Client: The target is bacterial glutamyl-tRNA amidotransferase, or possibly one domain of it: MSLKQQLTDAMKEAMKAKASERLSTIRLIRSAIKNREIDTREELDDQEVIAILGTLVKQRKESAQVYRDNQRLDLAEKEEAELLILQEFLPEPLSDEELVALIDEIIGELGATSMRDMGPVMKSVGERAQGRADGKKASGLVKARLAG

The starting design is a 75-residue minibinder: MSEEEAKRRGERLEDRLFDILIKIMDFIHDYIKTRGRASPDEIAEFIKKARENAEELKRILREIEEFMREEGLIQ

Predicted complex (target, then binder):
Amino acid sequence: MSLKQQLTDAMKEAMKAKASERLSTIRLIRSAIKNREIDTREELDDQEVIAILGTLVKQRKESAQVYRDNQRLDLAEKEEAELLILQEFLPEPLSDEELVALIDEIIGELGATSMRDMGPVMKSVGERAQGRADGKKASGLVKARLAG
Amino acid sequence: MSEEEAKRRGERLEDRLFDILIKIMDFIHDYIKTRGRASPDEIAEFIKKARENAEELKRILREIEEFMREEGLIQ
Repeated sequence: MSLKQQLTDAMKEAMKAKASERLSTIRLIRSAIKNREIDTREELDDQEVIAILGTLVKQRKESAQVYRDNQRLDLAEKEEAELLILQEFLPEPLSDEELVALIDEIIGELGATSMRDMGPVMKSVGERAQGRADGKKASGLVKARLAG
Repeated sequence: MSEEEAKRRGERLEDRLFDILIKIMDFIHDYIKTRGRASPDEIAEFIKKARENAEELKRILREIEEFMREEGLIQ
């Protein structure tokens, strides 16, 4: 089932449940997708939807930090609640074992042996993980393998 | 019809109502976004789809009304 269909199903369930904050967040996502599709005249695939979700997540993290820096914890918590809803639609992260296996496979395929190869390895991890890899965790694992 | 069967039928009808409502909301979004730049052919297509959605909504509402009468909820 596509992410677009998952979002439509979730919107319907939020409407039935009268979950207004959840519904508002899902509508924001669907609106962003729709605006993009109208502008390009093409339907978005799941990778493109994930990119939109990533942008919305980043914006919420930045806003929450600004609110916390200004002692507006009530507004920060609102942003963080929306962030949790957005994260439900991002793909489930690779397990530690899956991520290690992917990194080892990529290192082997590229013949990567040193930190000079960090960029190419991380690029390939991003392409193949398709939003399922935590960037900090992945970079730490790659560094551990290339530096050693 | 058992009480459980009636509940499931009502839930299916409500589900269909929300499906068409979401579809209509999407068409409204499309219209608002494109209305200043739509070609005559694009406008005609919007009107055609809007009429189709209106007919579907009317059918679903009629089915819900019939269900409510069968269950004694309205006259």

Where do they meet?

Consultant: On a mostly helical, positively charged surface of the target. Along the binder's first helix, D15 and D19 pair with target K12, and D15 also with K16. Binder F18, I22 and M25 cover a patch formed by target M11, K12, M15 and K16. Further along, binder D26 and D30 pair with target R30 and K34, H29 lies against S31 and K34, and K33 touches I38. Nothing here comes from an assay: every structure and every effect on binding is a model's prediction.

Client: Quick sanity check on H29->R in the binder: gain, loss, or wash?

Consultant: A large predicted loss. The histidine fits against target S31 and K34 and hydrogen-bonds to N35. With arginine, the model cannot place the binder reliably. A long, positive side chain is probably unwelcome so near K34.

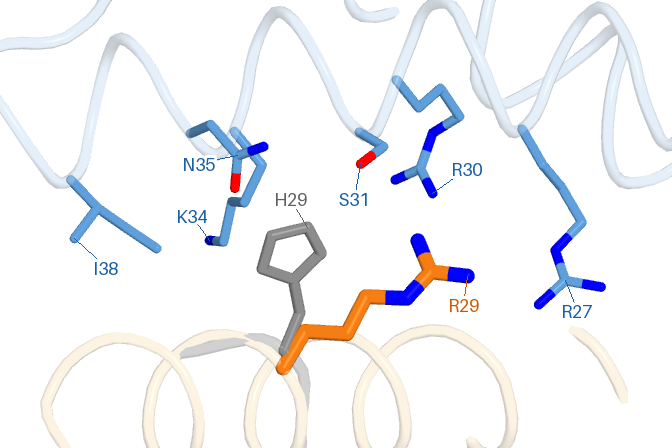
H29->R overlaid on the earlier pose near target S31, K34 and N35, with the old side chain gray, the new one orange and target residues blue. Here and below, any dashes link polar atoms that lie close in one sampled model; the text counts only contacts that most of the models share.

Client: Does K33->I strengthen the binder's hold?

Consultant: No, predicted binding weakens. Lysine touches target I38, while isoleucine touches both I38 and N35, so the contacts alone don't explain the drop.

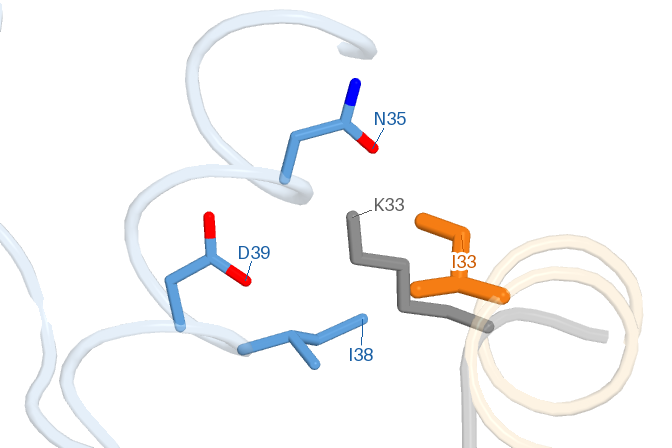
K33->I beside target N35, I38 and D39.

Client: Is the mutant with F18->Y, H29->N and K33->L an upgrade or a downgrade?

Consultant: A predicted downgrade. Y18 keeps phenylalanine's contacts, and L33 spreads across target K34, N35 and I38. However, N29 only grazes S31 and K34 and lacks the hydrogen bond to N35. That could be the cost, though the replacements can't be separated.

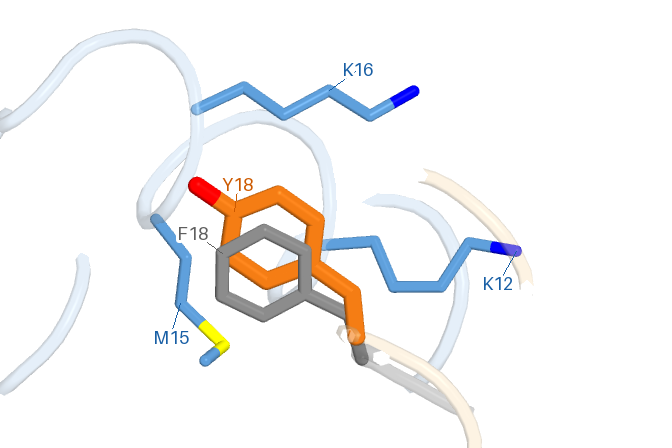
F18->Y against target K12, M15 and K16.

Client: What about D15->K, I22->V and H29->M together: gain, loss, or wash?

Consultant: A large predicted loss, with no dependable binding position. Lysine puts a positive charge where aspartate pairs with target K12 and K16, valine offers less bulk to M11 and M15, and methionine gives up histidine's hydrogen bond. Any of these might contribute.

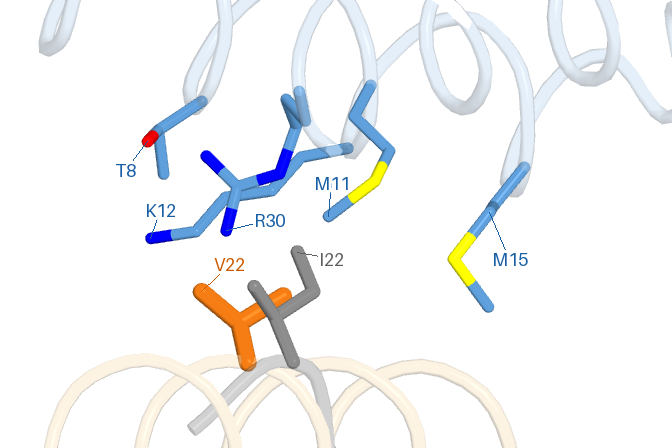
I22->V near target T8, M11, K12 and M15.

Client: Does D26->Q tighten binding?

Consultant: No, it is predicted to be far weaker, and the placement becomes uncertain. Aspartate forms a salt bridge with target R30. Glutamine is polar but neutral, which suggests that the charge matters here.

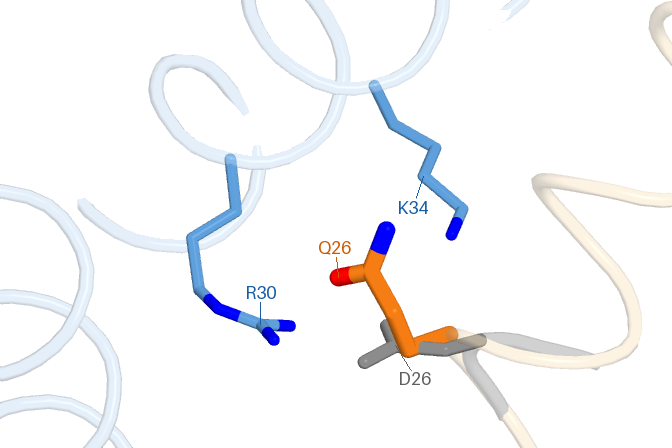
D26->Q overlaid on the earlier pose near target R30 and K34.

Client: Upgrade or downgrade for D15->N, F18->V and R35->K?

Consultant: A predicted downgrade, without a trustworthy pose. Asparagine gives up the salt bridges to target K12 and K16, and valine removes the ring lying across M15. Binder R35 has no stable contact to lose, so the other replacements are likelier causes.

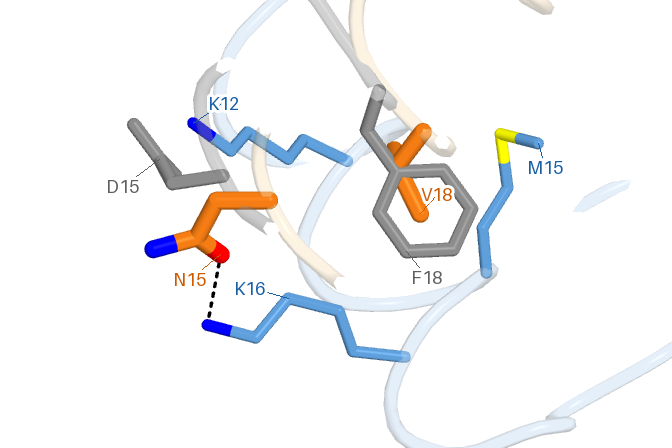
F18->V and D15->N near target K12, M15 and K16.

Client: Gain, loss, or wash for F18->L, D26->P and H29->Q?

Consultant: A large predicted loss, and the model settles on no clear arrangement. Proline removes the charge facing target R30 and tends to disrupt a helix. The rings at binder positions 18 and 29 also go, so proline can't take all the blame.

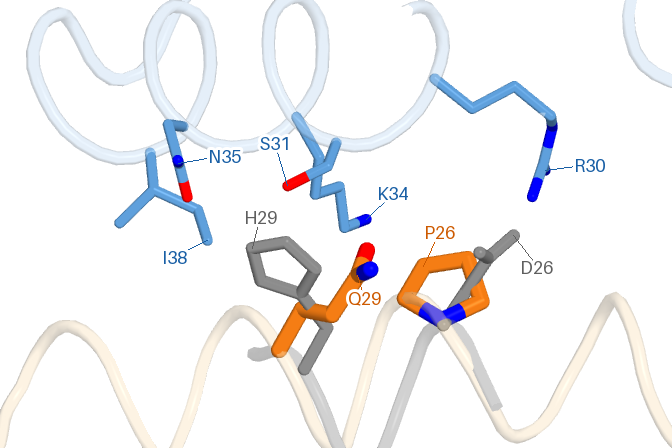
H29->Q and D26->P overlaid on the earlier pose near target R30, S31, K34 and N35.

Client: Does D15->I improve the grip?

Consultant: No, the predicted grip is far weaker and the pose unreliable. Aspartate both rests against target K12 and pairs with K12 and K16. Isoleucine can supply only packing, so the negative charge appears to be the valuable part.

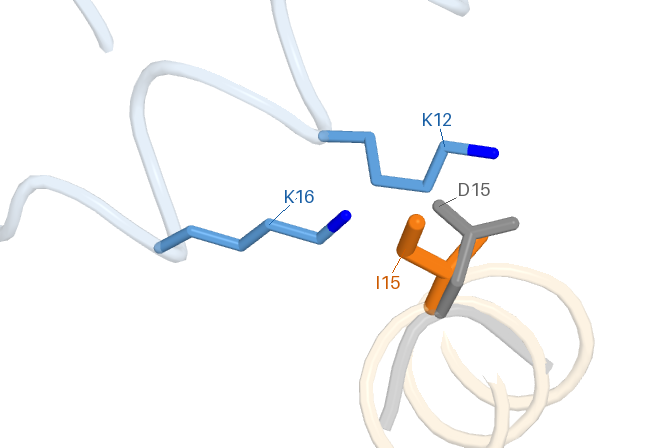
D15->I overlaid on the earlier pose near target K12 and K16.

Client: Is combining D15->A, I22->L and D26->E an upgrade or a downgrade?

Consultant: A steep predicted downgrade, with no convincing pose. Alanine drops the pairing with target K12 and K16, which could be explanation enough. Leucine reshapes the side chain facing M11 and M15, and glutamate lengthens the one facing R30, but neither can be judged separately.

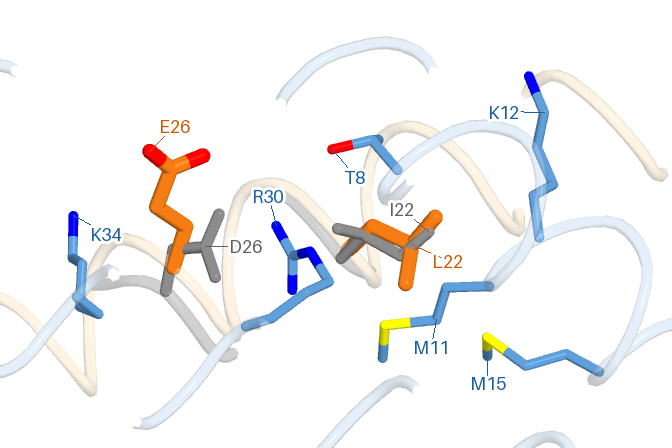
I22->L and D26->E overlaid on the earlier pose near target M11, M15 and R30.

Client: Quick check on E14->D, M25->Q and D26->K: gain, loss, or wash?

Consultant: A large predicted loss, leaving the binder's position unresolved. Binder E14 only brushes target K16, and M25 rests on M11. My main suspect is K26, which would replace attraction to target R30 with repulsion.

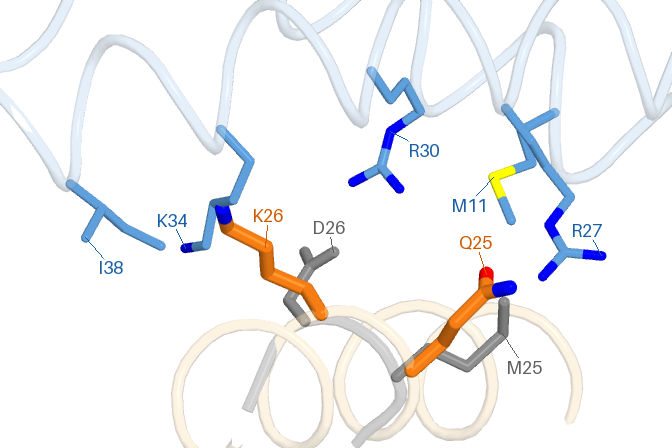
D26->K and M25->Q overlaid on the earlier pose near target M11, R27 and R30.

Client: Does K33->Y strengthen binding?

Consultant: Yes, predicted binding improves, and this mutant becomes the working design. Where lysine touches only target I38, tyrosine lies across N35, I38 and D39 and hydrogen-bonds to D39. Binder D30 and T34 also settle against I38, and R37 forms a salt bridge with D39. A broad ring with a polar tip seems to suit this mixed surface better than isoleucine does.

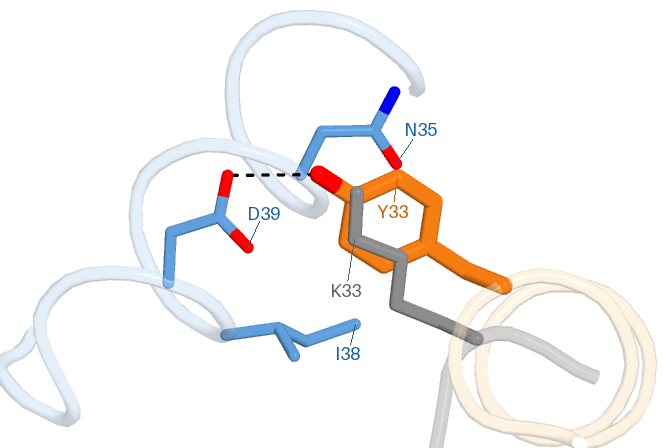
K33->Y beside target N35, I38 and D39.

Client: On that design, are I22->L, D26->S and Y33->F an upgrade or a downgrade?

Consultant: A major predicted downgrade, with no reliable placement. Serine loses the salt bridge to target R30, phenylalanine lacks the hydroxyl that bonds to D39, and leucine alters the shape against M11 and M15. Their shares are unknown.

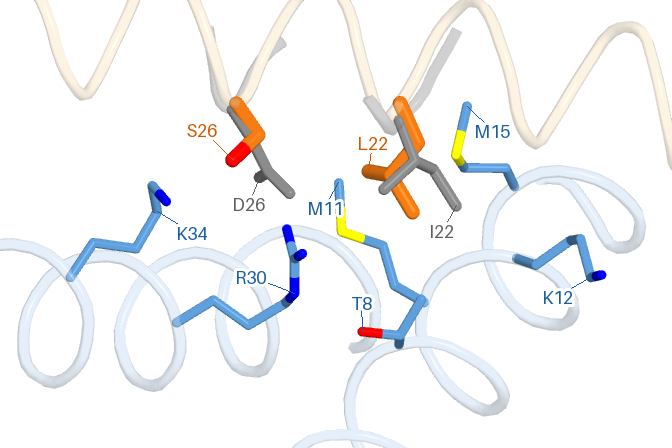
I22->L and D26->S overlaid on the earlier pose near target M11, M15, R30 and K34.

Client: And R37->L: gain, loss, or wash?

Consultant: A large predicted loss. Arginine reaches from the binder's loop to pair with target D39, whereas leucine makes no lasting contact. Binder Y33 also loses its packing against N35 and I38, and D30 leaves I38. The salt bridge may hold this whole end in place.

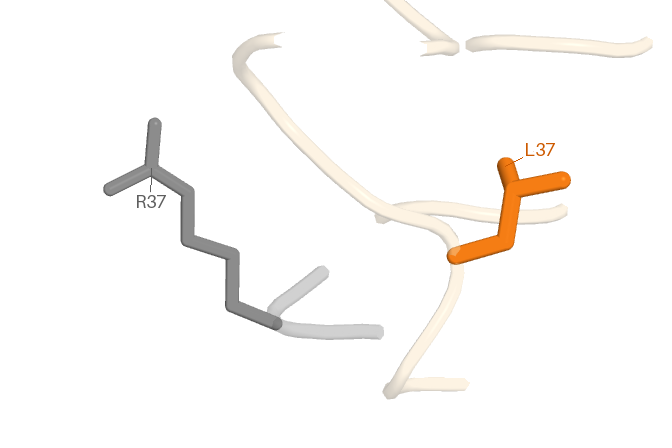
R37->L, with the old binder overlaid on the new pose and no target residue close enough to draw.

Client: Does D30->E make the binder hold on better?

Consultant: No, predicted binding stays about level, so the working design keeps D30. Glutamate still touches target I38 but loses the salt bridge to K34, and binder D26 and T34 lose some packing. That salt bridge looks more dispensable than those at positions 15 and 26.

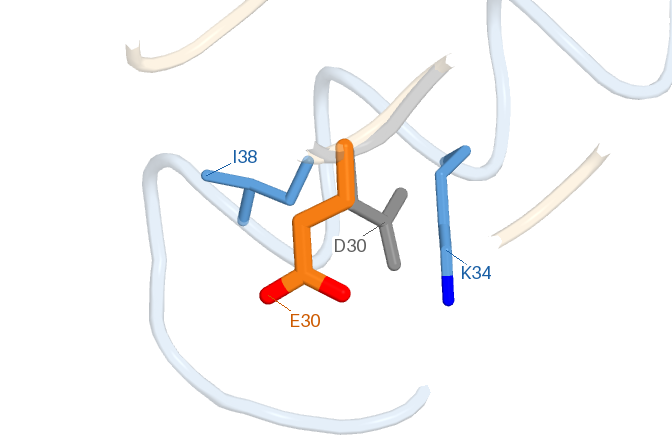
D30->E beside target K34 and I38.

Client: Is N53->L an upgrade or a downgrade?

Consultant: A predicted upgrade, and it joins Y33 in the working design. Position 53 is on the binder's second helix, and neither residue makes steady contact with the target, so contacts don't explain it. Leucine favors helices more than asparagine does and may steady the fold.

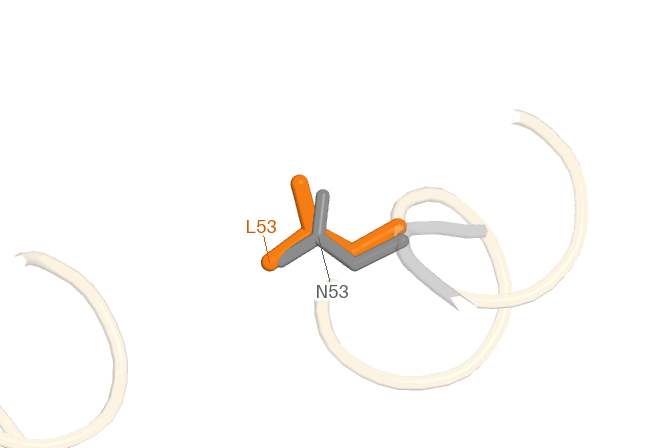
N53->L, with no target residue close enough to draw.

Client: Quick check on Y33->H: gain, loss, or wash?

Consultant: A large predicted loss. Histidine keeps target I38 but loses N35 and D39, including the hydrogen bond, and binder D15 no longer packs against K12. The smaller ring probably lacks tyrosine's reach.

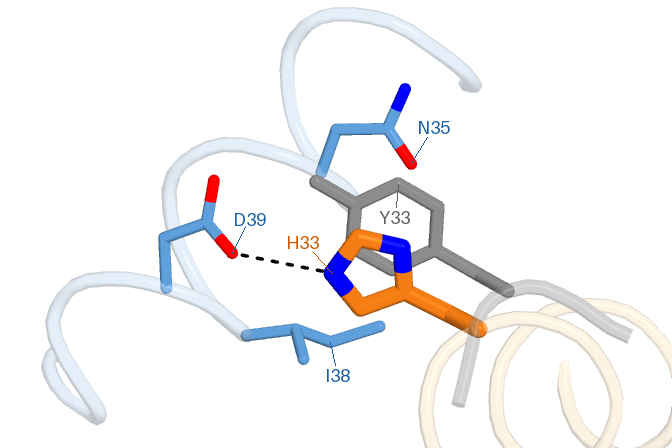
Y33->H near target N35, I38 and D39.

Client: Does F18->I strengthen the interaction?

Consultant: No, it is predicted to weaken. Both side chains touch target K12, M15 and K16, so the partners don't reveal why. A flat ring may cover the methionine and the lysines' carbon chains more fully.

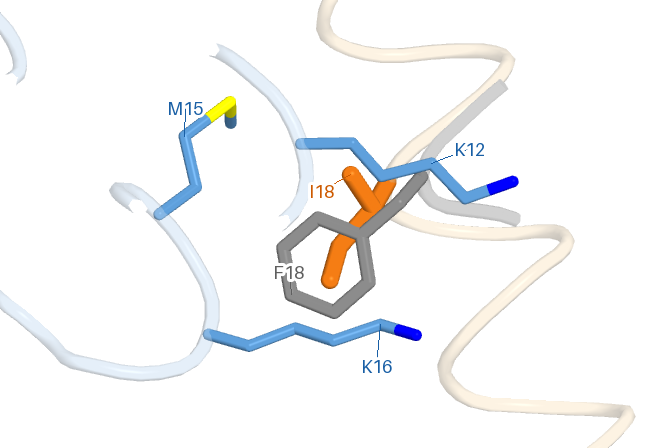
F18->I against target K12, M15 and K16.

Client: Upgrade or downgrade for E3->P, M25->E and F27->N?

Consultant: A predicted upgrade, and all three enter the working design. By this stage, binder M25 touches target M11 and R27. Glutamate gives up M11 but stays against R27 and adds a salt bridge to it, while binder D19 gains packing on K12. Positions 3 and 27 of the binder make no steady contact before or after. The new charge pair is a plausible cause, but it isn't tested alone.

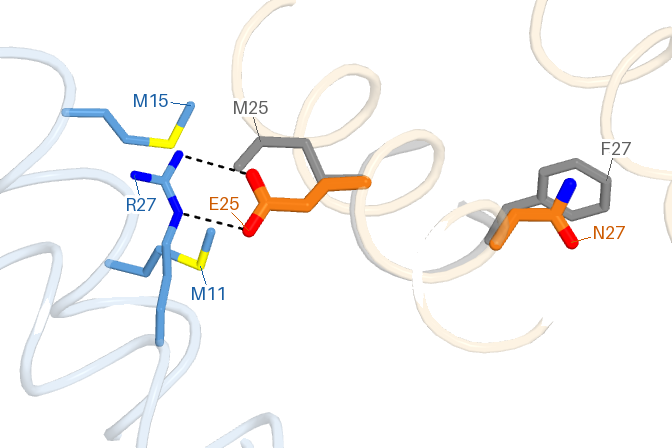
M25->E and F27->N, with target M11, M15 and R27.

Client: What about E25->G: gain, loss, or wash?

Consultant: A predicted loss, so E25 stays. Glycine loses both the packing and the salt bridge with target R27. That supports a useful role for glutamate, although glycine may also loosen the helix.

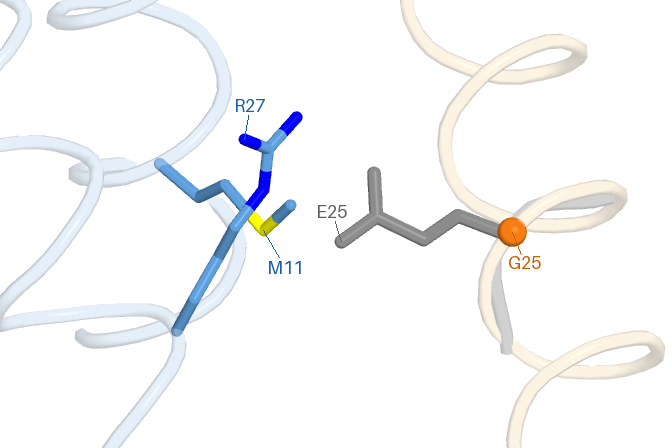
E25->G near target M11 and R27.

Client: Which design comes out best overall?

Consultant: The one carrying E3->P, M25->E, F27->N, K33->Y and N53->L. It is predicted to bind far better than the start, with a confidently modelled interface. Its sequence is: MSPEEAKRRGERLEDRLFDILIKIEDNIHDYIYTRGRASPDEIAEFIKKARELAEELKRILREIEEFMREEGLIQ

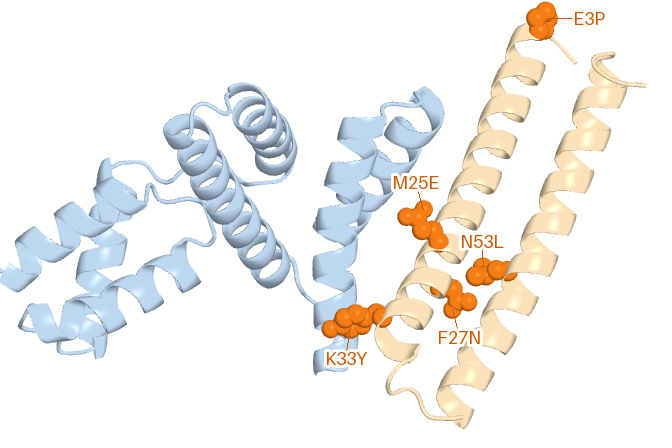
The final complex, with the target pale blue, the binder pale orange and side chains that differ from the start as orange spheres.

Client: So what does this target want from a binder?

Consultant: The predictions favor a helix that lines up acidic side chains with the target's positive ones. Binder D15, facing K12 and K16, and D26, facing R30, have the strongest support. D19 also pairs with K12 and E25 with R27, while position 30 tolerates either acid.

Among those charges, the favored design uses F18 and I22 to cover the patch around target M15, though I22 is never varied alone. Binder H29 hydrogen-bonds to target S31 and N35. At the far end, tyrosine at 33 spans N35 and I38 and bonds to D39, backed by a positive R37. Away from the interface, leucine at 53 is favored.

The predictions argue against removing the charge at 15, 26 or 37, putting arginine at 29 or glycine at 25, and trading F18 or Y33 for smaller side chains.